Q: What surface of the target does this nanobody cover? Here are the sequences.

Target, ferric uptake regulation protein from Actinomycetota: MAETWQQELRAKGYRVTPQRQLVLEAVTNLEHATPEEICTEVQRTAQGVNISTIYRTLELLEELGLVKHAHLGHGPPNYHLAIEAEHIHLVCRGCGRAEDADPAAAAGLADALRERSGFETDVHHLTVYGRCKACQGA

Starting nanobody: EVKLVESGGGLVQPGGSLRLSCAASGSIRRFEDMGWYRQTPGKQRDLVADIDKDGYTFYGDSVKGRFTISRDNTKNTVYLQMNSLKPEDTAVYYCYGELTPRLDYWGQGTQVTVSS

The two are predicted to dock like this:
Amino acid sequence: MAETWQQELRAKGYRVTPQRQLVLEAVTNLEHATPEEICTEVQRTAQGVNISTIYRTLELLEELGLVKHAHLGHGPPNYHLAIEAEHIHLVCRGCGRAEDADPAAAAGLADALRERSGFETDVHHLTVYGRCKACQGA
Amino acid sequence: EVKLVESGGGLVQPGGSLRLSCAASGSIRRFEDMGWYRQTPGKQRDLVADIDKDGYTFYGDSVKGRFTISRDNTKNTVYLQMNSLKPEDTAVYYCYGELTPRLDYWGQGTQVTVSS
């Protein structure tokens, strides 16, 4: 996993840097994180790294397709590994828990939006709000 | 027409010291990060040391405690003090300056050889 991203950076002519490694490790460990959360995690190892470095690094990593951002509620966007973007996020309005679903579950929705609106749905950036099994009055 | 120009490389005995310097020539704004990578034949470039514009530093594990990086932001110049040199430090040392995350400038490299 870590070797793959290093190979991708080098293949595109970019340096493998401690800052980029630390940010990717933070995103990996936190799974879904705001830039402020990523900064706090990075600072455990490199406390002199500031938030502007985090933003610049995330911008690069997203441009390279290594991370993606999503809105998981109100507030700043959350970043995650691009591999995780292969899942739909299900957010329970009852308890606030999030879980992942296979993007294939949205194929019918994507087809309908294409047919009705000509819209190309990015199923890897879907957040669906509802109620989980526990919060449905069983 | 911006060039990074390295100096200070050469042949040195084990346990000796060298000081590398690298200066930007031409008109360019201050780099975010500057520093050094090194490369032996057949291997990828490895980080030696990095310093950001605020002075925060990173070092490769094999050089911590022996090498010291510093910079002069007014001249876009970076220095590497290399002490307690070992044969495994033999490599071509490349200076870099990061203007944006997507744009680095590189020097041509300077040979450092540590041999008895």

A: It covers helices and loops that present three arginines, R15, R20 and R56, with polar Q19, an acidic edge at E59 and E63, and a nonpolar patch around P18, A46, G48 and V49. All structures here, and every gain or loss, are computed rather than measured. Numbering is sequential along each chain, without an antibody scheme.

Q: What does Y56->F do in the binder's CDR2?

A: It is predicted to bind much worse. The binder's Y56 rests against the target's A46, G48 and V49, whereas the variant has no reliable placement. Only a hydroxyl is removed, and those contacts do not explain why it matters so much.

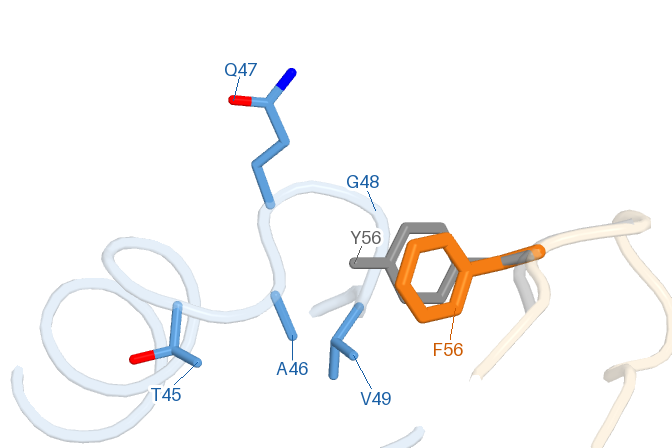
Y56->F is overlaid on the earlier pose near target A46, G48 and V49, with the old side chain gray, the new one orange and target residues blue. The close-ups each come from a single predicted structure, whose polar contacts are dashed; the text follows the consensus of the predictions, so the two can differ.

Q: And a charge there, Y56->D?

A: The calculation strongly disfavors it and finds no dependable complex. A short carboxylate is probably a poor substitute for a ring covering a nonpolar loop.

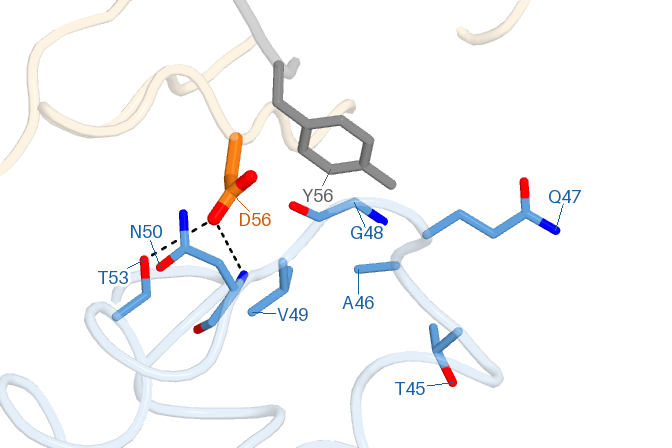
Y56->D is shown with target A46, G48, V49 and N50.

Q: What about Y96->E, at the base of CDR3?

A: The modelled interaction gets far weaker. The binder's Y96 lies against the target's R15, and with glutamate the docking becomes uncertain. An opposite charge near arginine is apparently not enough to replace that packing.

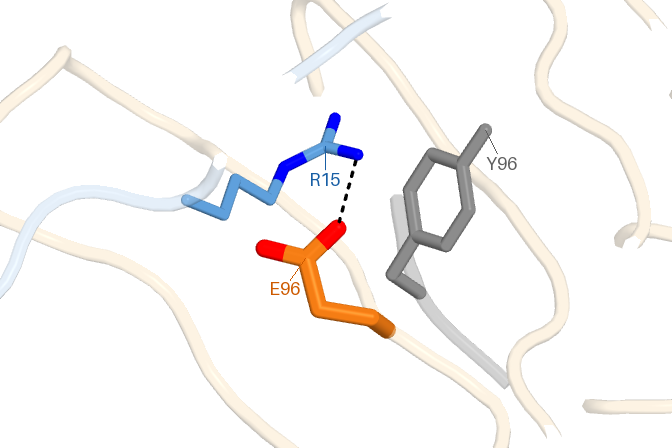
Y96->E is shown beside target R15.

Q: How does Y56->M fare?

A: It is predicted to be very damaging, with no trustworthy arrangement of the chains. Methionine is nonpolar but flexible, so the target loop may need more than hydrophobicity.

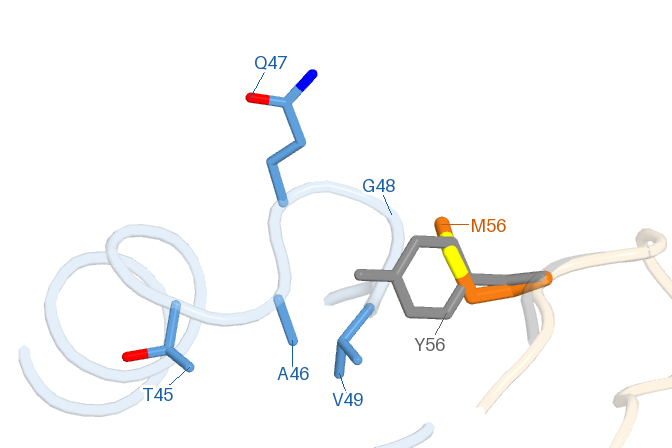
Y56->M is overlaid on the earlier pose beside target T45 through V49.

Q: And Y56->N?

A: This too is predicted to bind far worse, leaving the nanobody's position unresolved. Asparagine can form hydrogen bonds but lacks tyrosine's broad face, which may be the cost. The starting design remains the baseline.

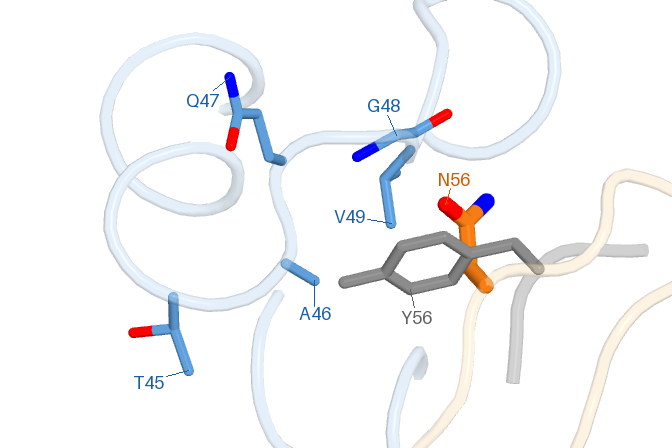
Y56->N appears with target T45 through V49.

Q: What happens with D50->R in CDR2?

A: It is predicted to diminish binding sharply. The binder's D50 hydrogen bonds to the target's Q19, and the variant yields no credible complex. Arginine plausibly crowds that spot while bringing positive charge toward an already basic surface.

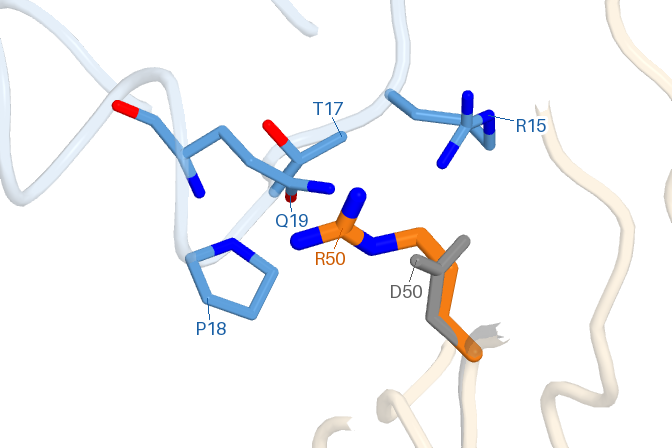
D50->R is overlaid on the earlier pose near target R15, P18 and Q19.

Q: And D33->Y in CDR1?

A: It is heavily disfavored by the calculation. The binder's D33 also hydrogen bonds to the target's Q19, and no clear fit emerges with tyrosine. The ring may be too bulky here, or the lost charge may matter.

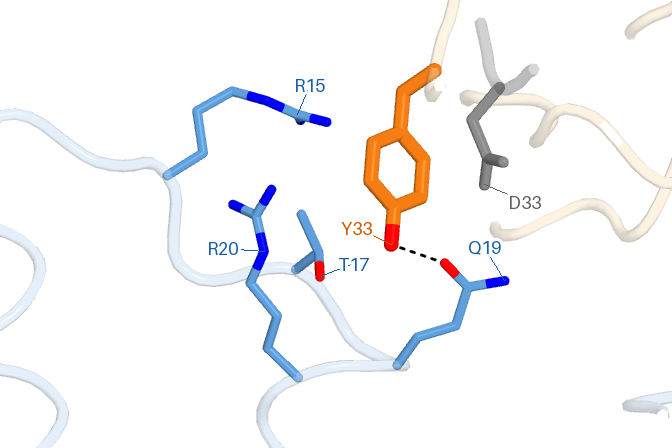
D33->Y is drawn with target R15, T17, Q19 and R20.

Q: What does R102->H do in CDR3?

A: It is predicted to bind better and becomes the baseline. Arginine leans on the target's Y14 and forms a salt bridge with E63. Histidine keeps the Y14 packing and hydrogen bonds to both residues, suggesting that a compact polar ring suits this edge.

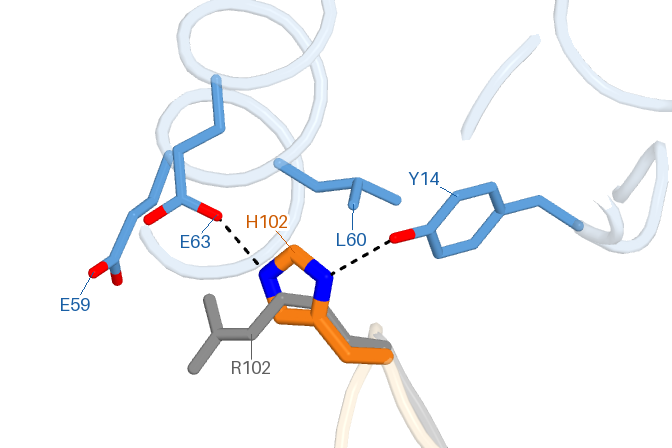
R102->H is shown among target Y14, E59, L60 and E63.

Q: How about D104->E, further along that loop?

A: The modelled interaction gets much weaker. The binder's D104 sits against the target's R15 in a salt bridge, while the variant cannot be placed reliably. The charge is unchanged, so the extra length is the likely problem.

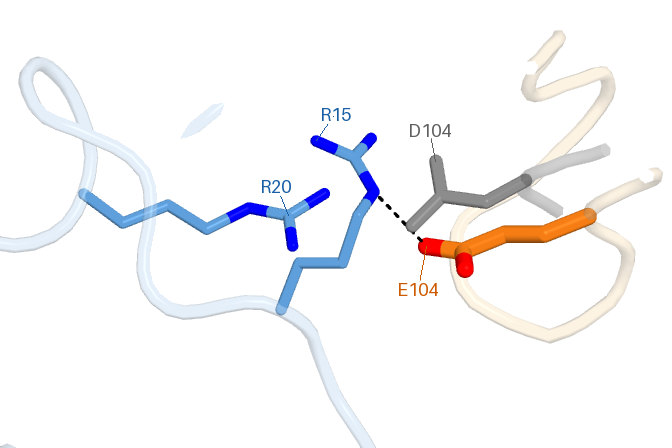
D104->E appears beside target R15 and R20.

Q: And Y96->E + D104->L?

A: The pair is predicted to be highly damaging, with no settled docking. Both original residues touch the target's R15, and an acid at binder position 96 apparently cannot replace the one removed at 104. Leucine's own effect is not isolated.

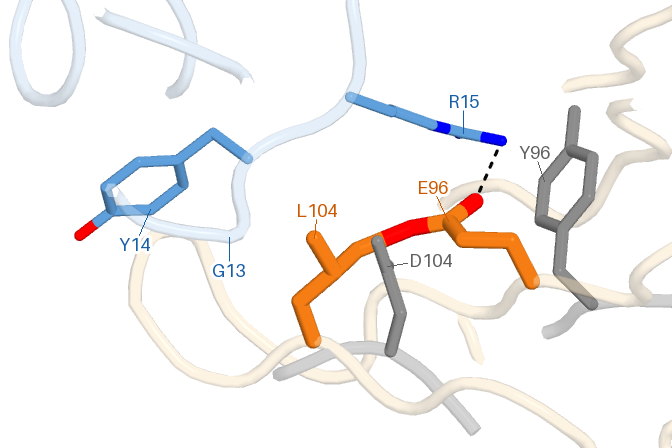
Y96->E + D104->L is shown with target G13, Y14 and R15.

Q: What about D52->E in CDR2?

A: It is predicted to boost binding and joins H102 in the baseline. Aspartate only grazes the target's G48, but glutamate hydrogen bonds to Q19, presumably thanks to its longer reach. The binder's D33 and E98 also gain salt bridges to the target's R56.

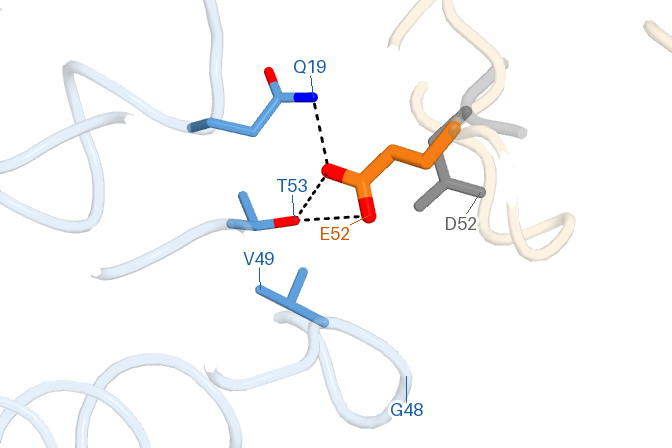
D52->E is drawn with target Q19, G48, V49 and T53.

Q: On that baseline, what does Y56->P do?

A: It is predicted to bind worse. Of tyrosine's target partners, proline keeps only G48. The binder's E52 gains contact with target T53, but binder F58 leaves target L22 and binder E98 loses its bridge to target R56. Reduced coverage of the loop probably contributes.

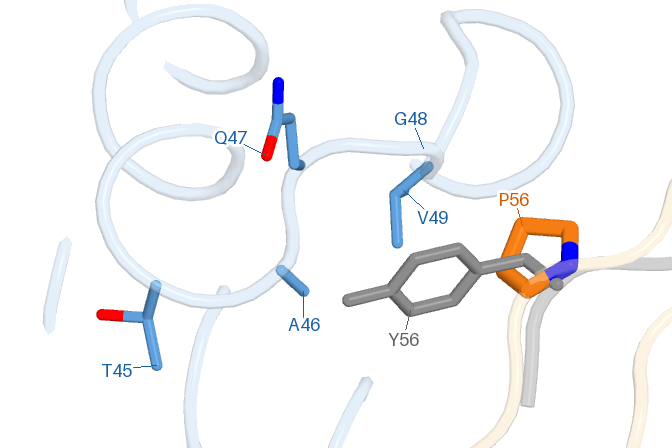
Y56->P is shown near target T45 through V49.

Q: And D54->E + D104->E, in CDR2 and CDR3?

A: The calculation disfavors this variant. Binder position 54 trades a hydrogen bond to the target's N50 for simple packing, while E104 keeps target R15 and adds a salt bridge to R20. However, the binder's P101 loses its backbone hydrogen bond to R20, and H102 stops packing against target L60 and E63. Neither edit can be blamed alone.

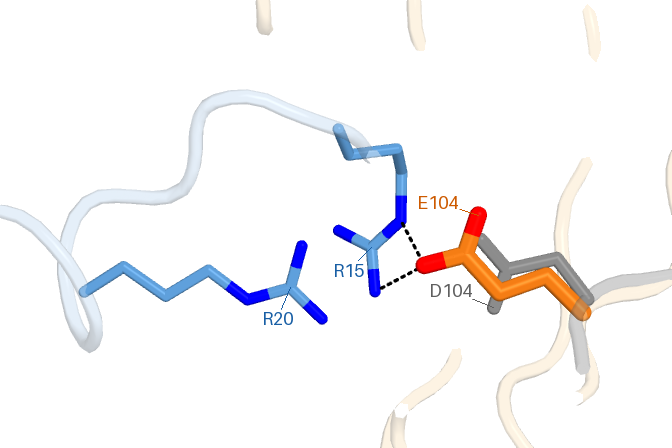
D104->E is drawn with target R15 and R20.

Q: What about Y96->T + L99->Y in CDR3?

A: Together they are predicted to be advantageous, and both enter the baseline. Threonine still packs against the target's R15 and adds a hydrogen bond to it, while neither residue at binder position 99 makes lasting target contact.

Elsewhere, the binder's D33 leaves target Q19 and R56 for a salt bridge with R15. Binder E52 now nestles against Q19 and bridges to R56, and binder F58 loses target L22. Better organization around R15 is a plausible cause, but the credit belongs to the pair.

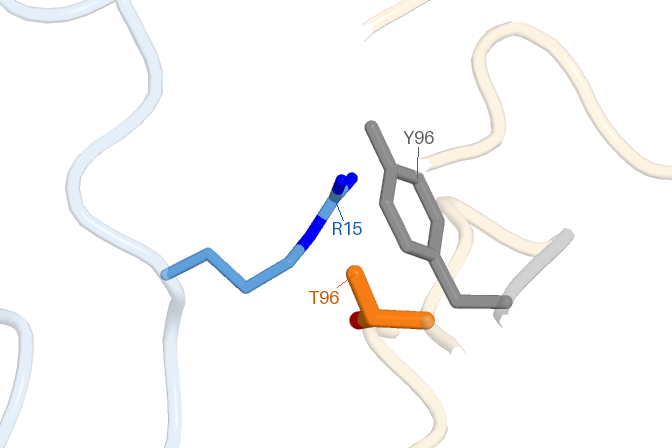
Y96->T appears beside target R15.

Q: How does the neighboring G97->E fare?

A: It is predicted to diminish binding. Glycine just brushes the target's R15, and glutamate finds no consistent partner. The binder's D33 returns from R15 to target Q19 and R56, while E52 gives up its Q19 packing and R56 bridge and hydrogen bonds to target T53. The harm therefore looks indirect.

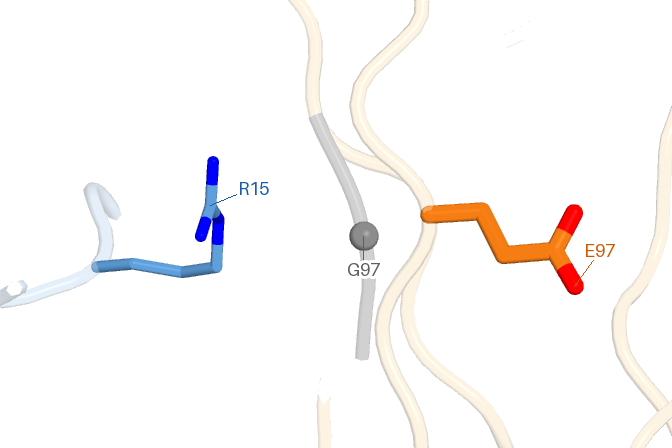
G97->E is shown near target R15.

Q: What does Y56->D do on the current baseline?

A: The modelled interaction gets weaker, though this time the complex is defined. Aspartate touches the target's G48 and hydrogen bonds to the V49 backbone, but no longer covers A46 or V49. The binder's Q44, E52 and F58 also lose packing against target R10, Q19 and A46, respectively. The new bond apparently cannot repay those losses.

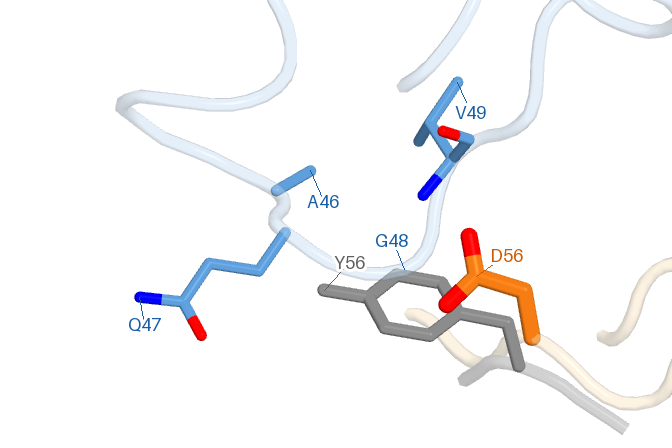
Y56->D is drawn with target A46 through V49.

Q: And F58->N + E98->D, in CDR2 and CDR3?

A: This variant is predicted to bind far worse, with no convincing placement. The binder's F58 covers target P18, Q19, A46 and V49, and its E98 bridges target R20 and R56. Losing the ring, shortening the acid, or both could be responsible.

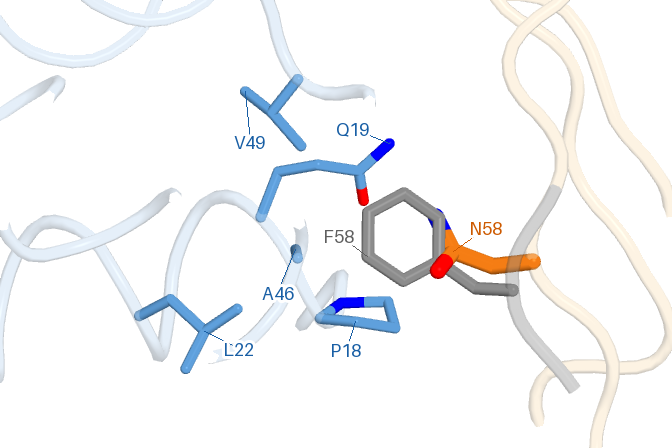
F58->N appears among target P18, Q19, L22, A46 and V49.

Q: What about restoring starting residues with E52->D + H102->R?

A: The calculation disfavors that, so the baseline stays. Aspartate gives up target Q19 and R56 and merely skims G48. In this baseline, histidine lies against target R56, E59 and L60 and hydrogen bonds to E59 and Y14. Arginine keeps the Y14 and L60 contacts and forms salt bridges with E59 and E63. Binder F58 regains target L22, but T96 loses its hydrogen bond to target R15. The outcome agrees with the earlier single edits.

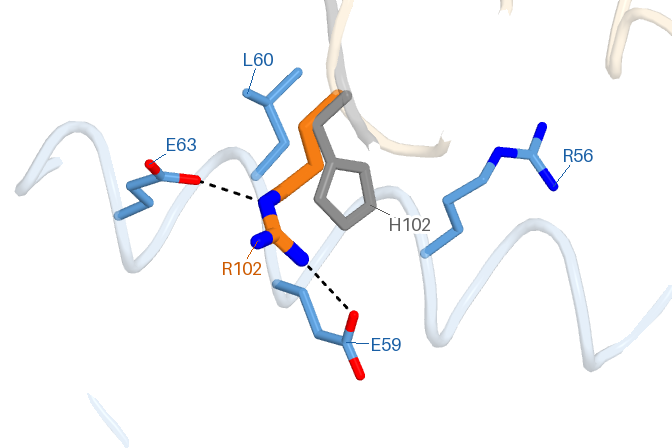
H102->R is shown with target R56, E59, L60 and E63.

Q: Which design comes out best overall?

A: The one carrying D52->E + Y96->T + L99->Y + R102->H. It is predicted to bind far better than the start, with a confidently modelled interface.

Its sequence: EVKLVESGGGLVQPGGSLRLSCAASGSIRRFEDMGWYRQTPGKQRDLVADIEKDGYTFYGDSVKGRFTISRDNTKNTVYLQMNSLKPEDTAVYYCTGEYTPHLDYWGQGTQVTVSS

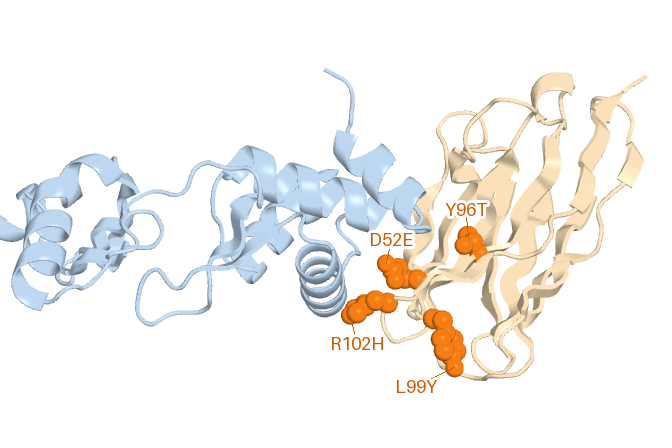
The whole final complex shows the target in pale blue, the binder in pale orange and the side chains that differ from the start as orange spheres.

Q: What does this target want from a binder?

A: The predictions favor precisely placed acids facing its arginines and Q19. The binder's D33, D50 and D104 pair with target R15, which binder T96 and W106 also flank. Binder E32, E52 and E98 meet target R56, with E98 and D104 engaging R20, and D50 and E52 bonding to Q19. Length matters: glutamate is favored at binder position 52 and aspartate at 104.

They also favor the binder's aromatic Y56 and F58 over the nonpolar patch, and histidine at 102 beside the acidic edge, though F58 and T96 are judged only through paired edits. They argue against replacing Y56, putting tyrosine at 33 or arginine at 50, and adding glutamate at 96 or 97 merely because a target arginine is near.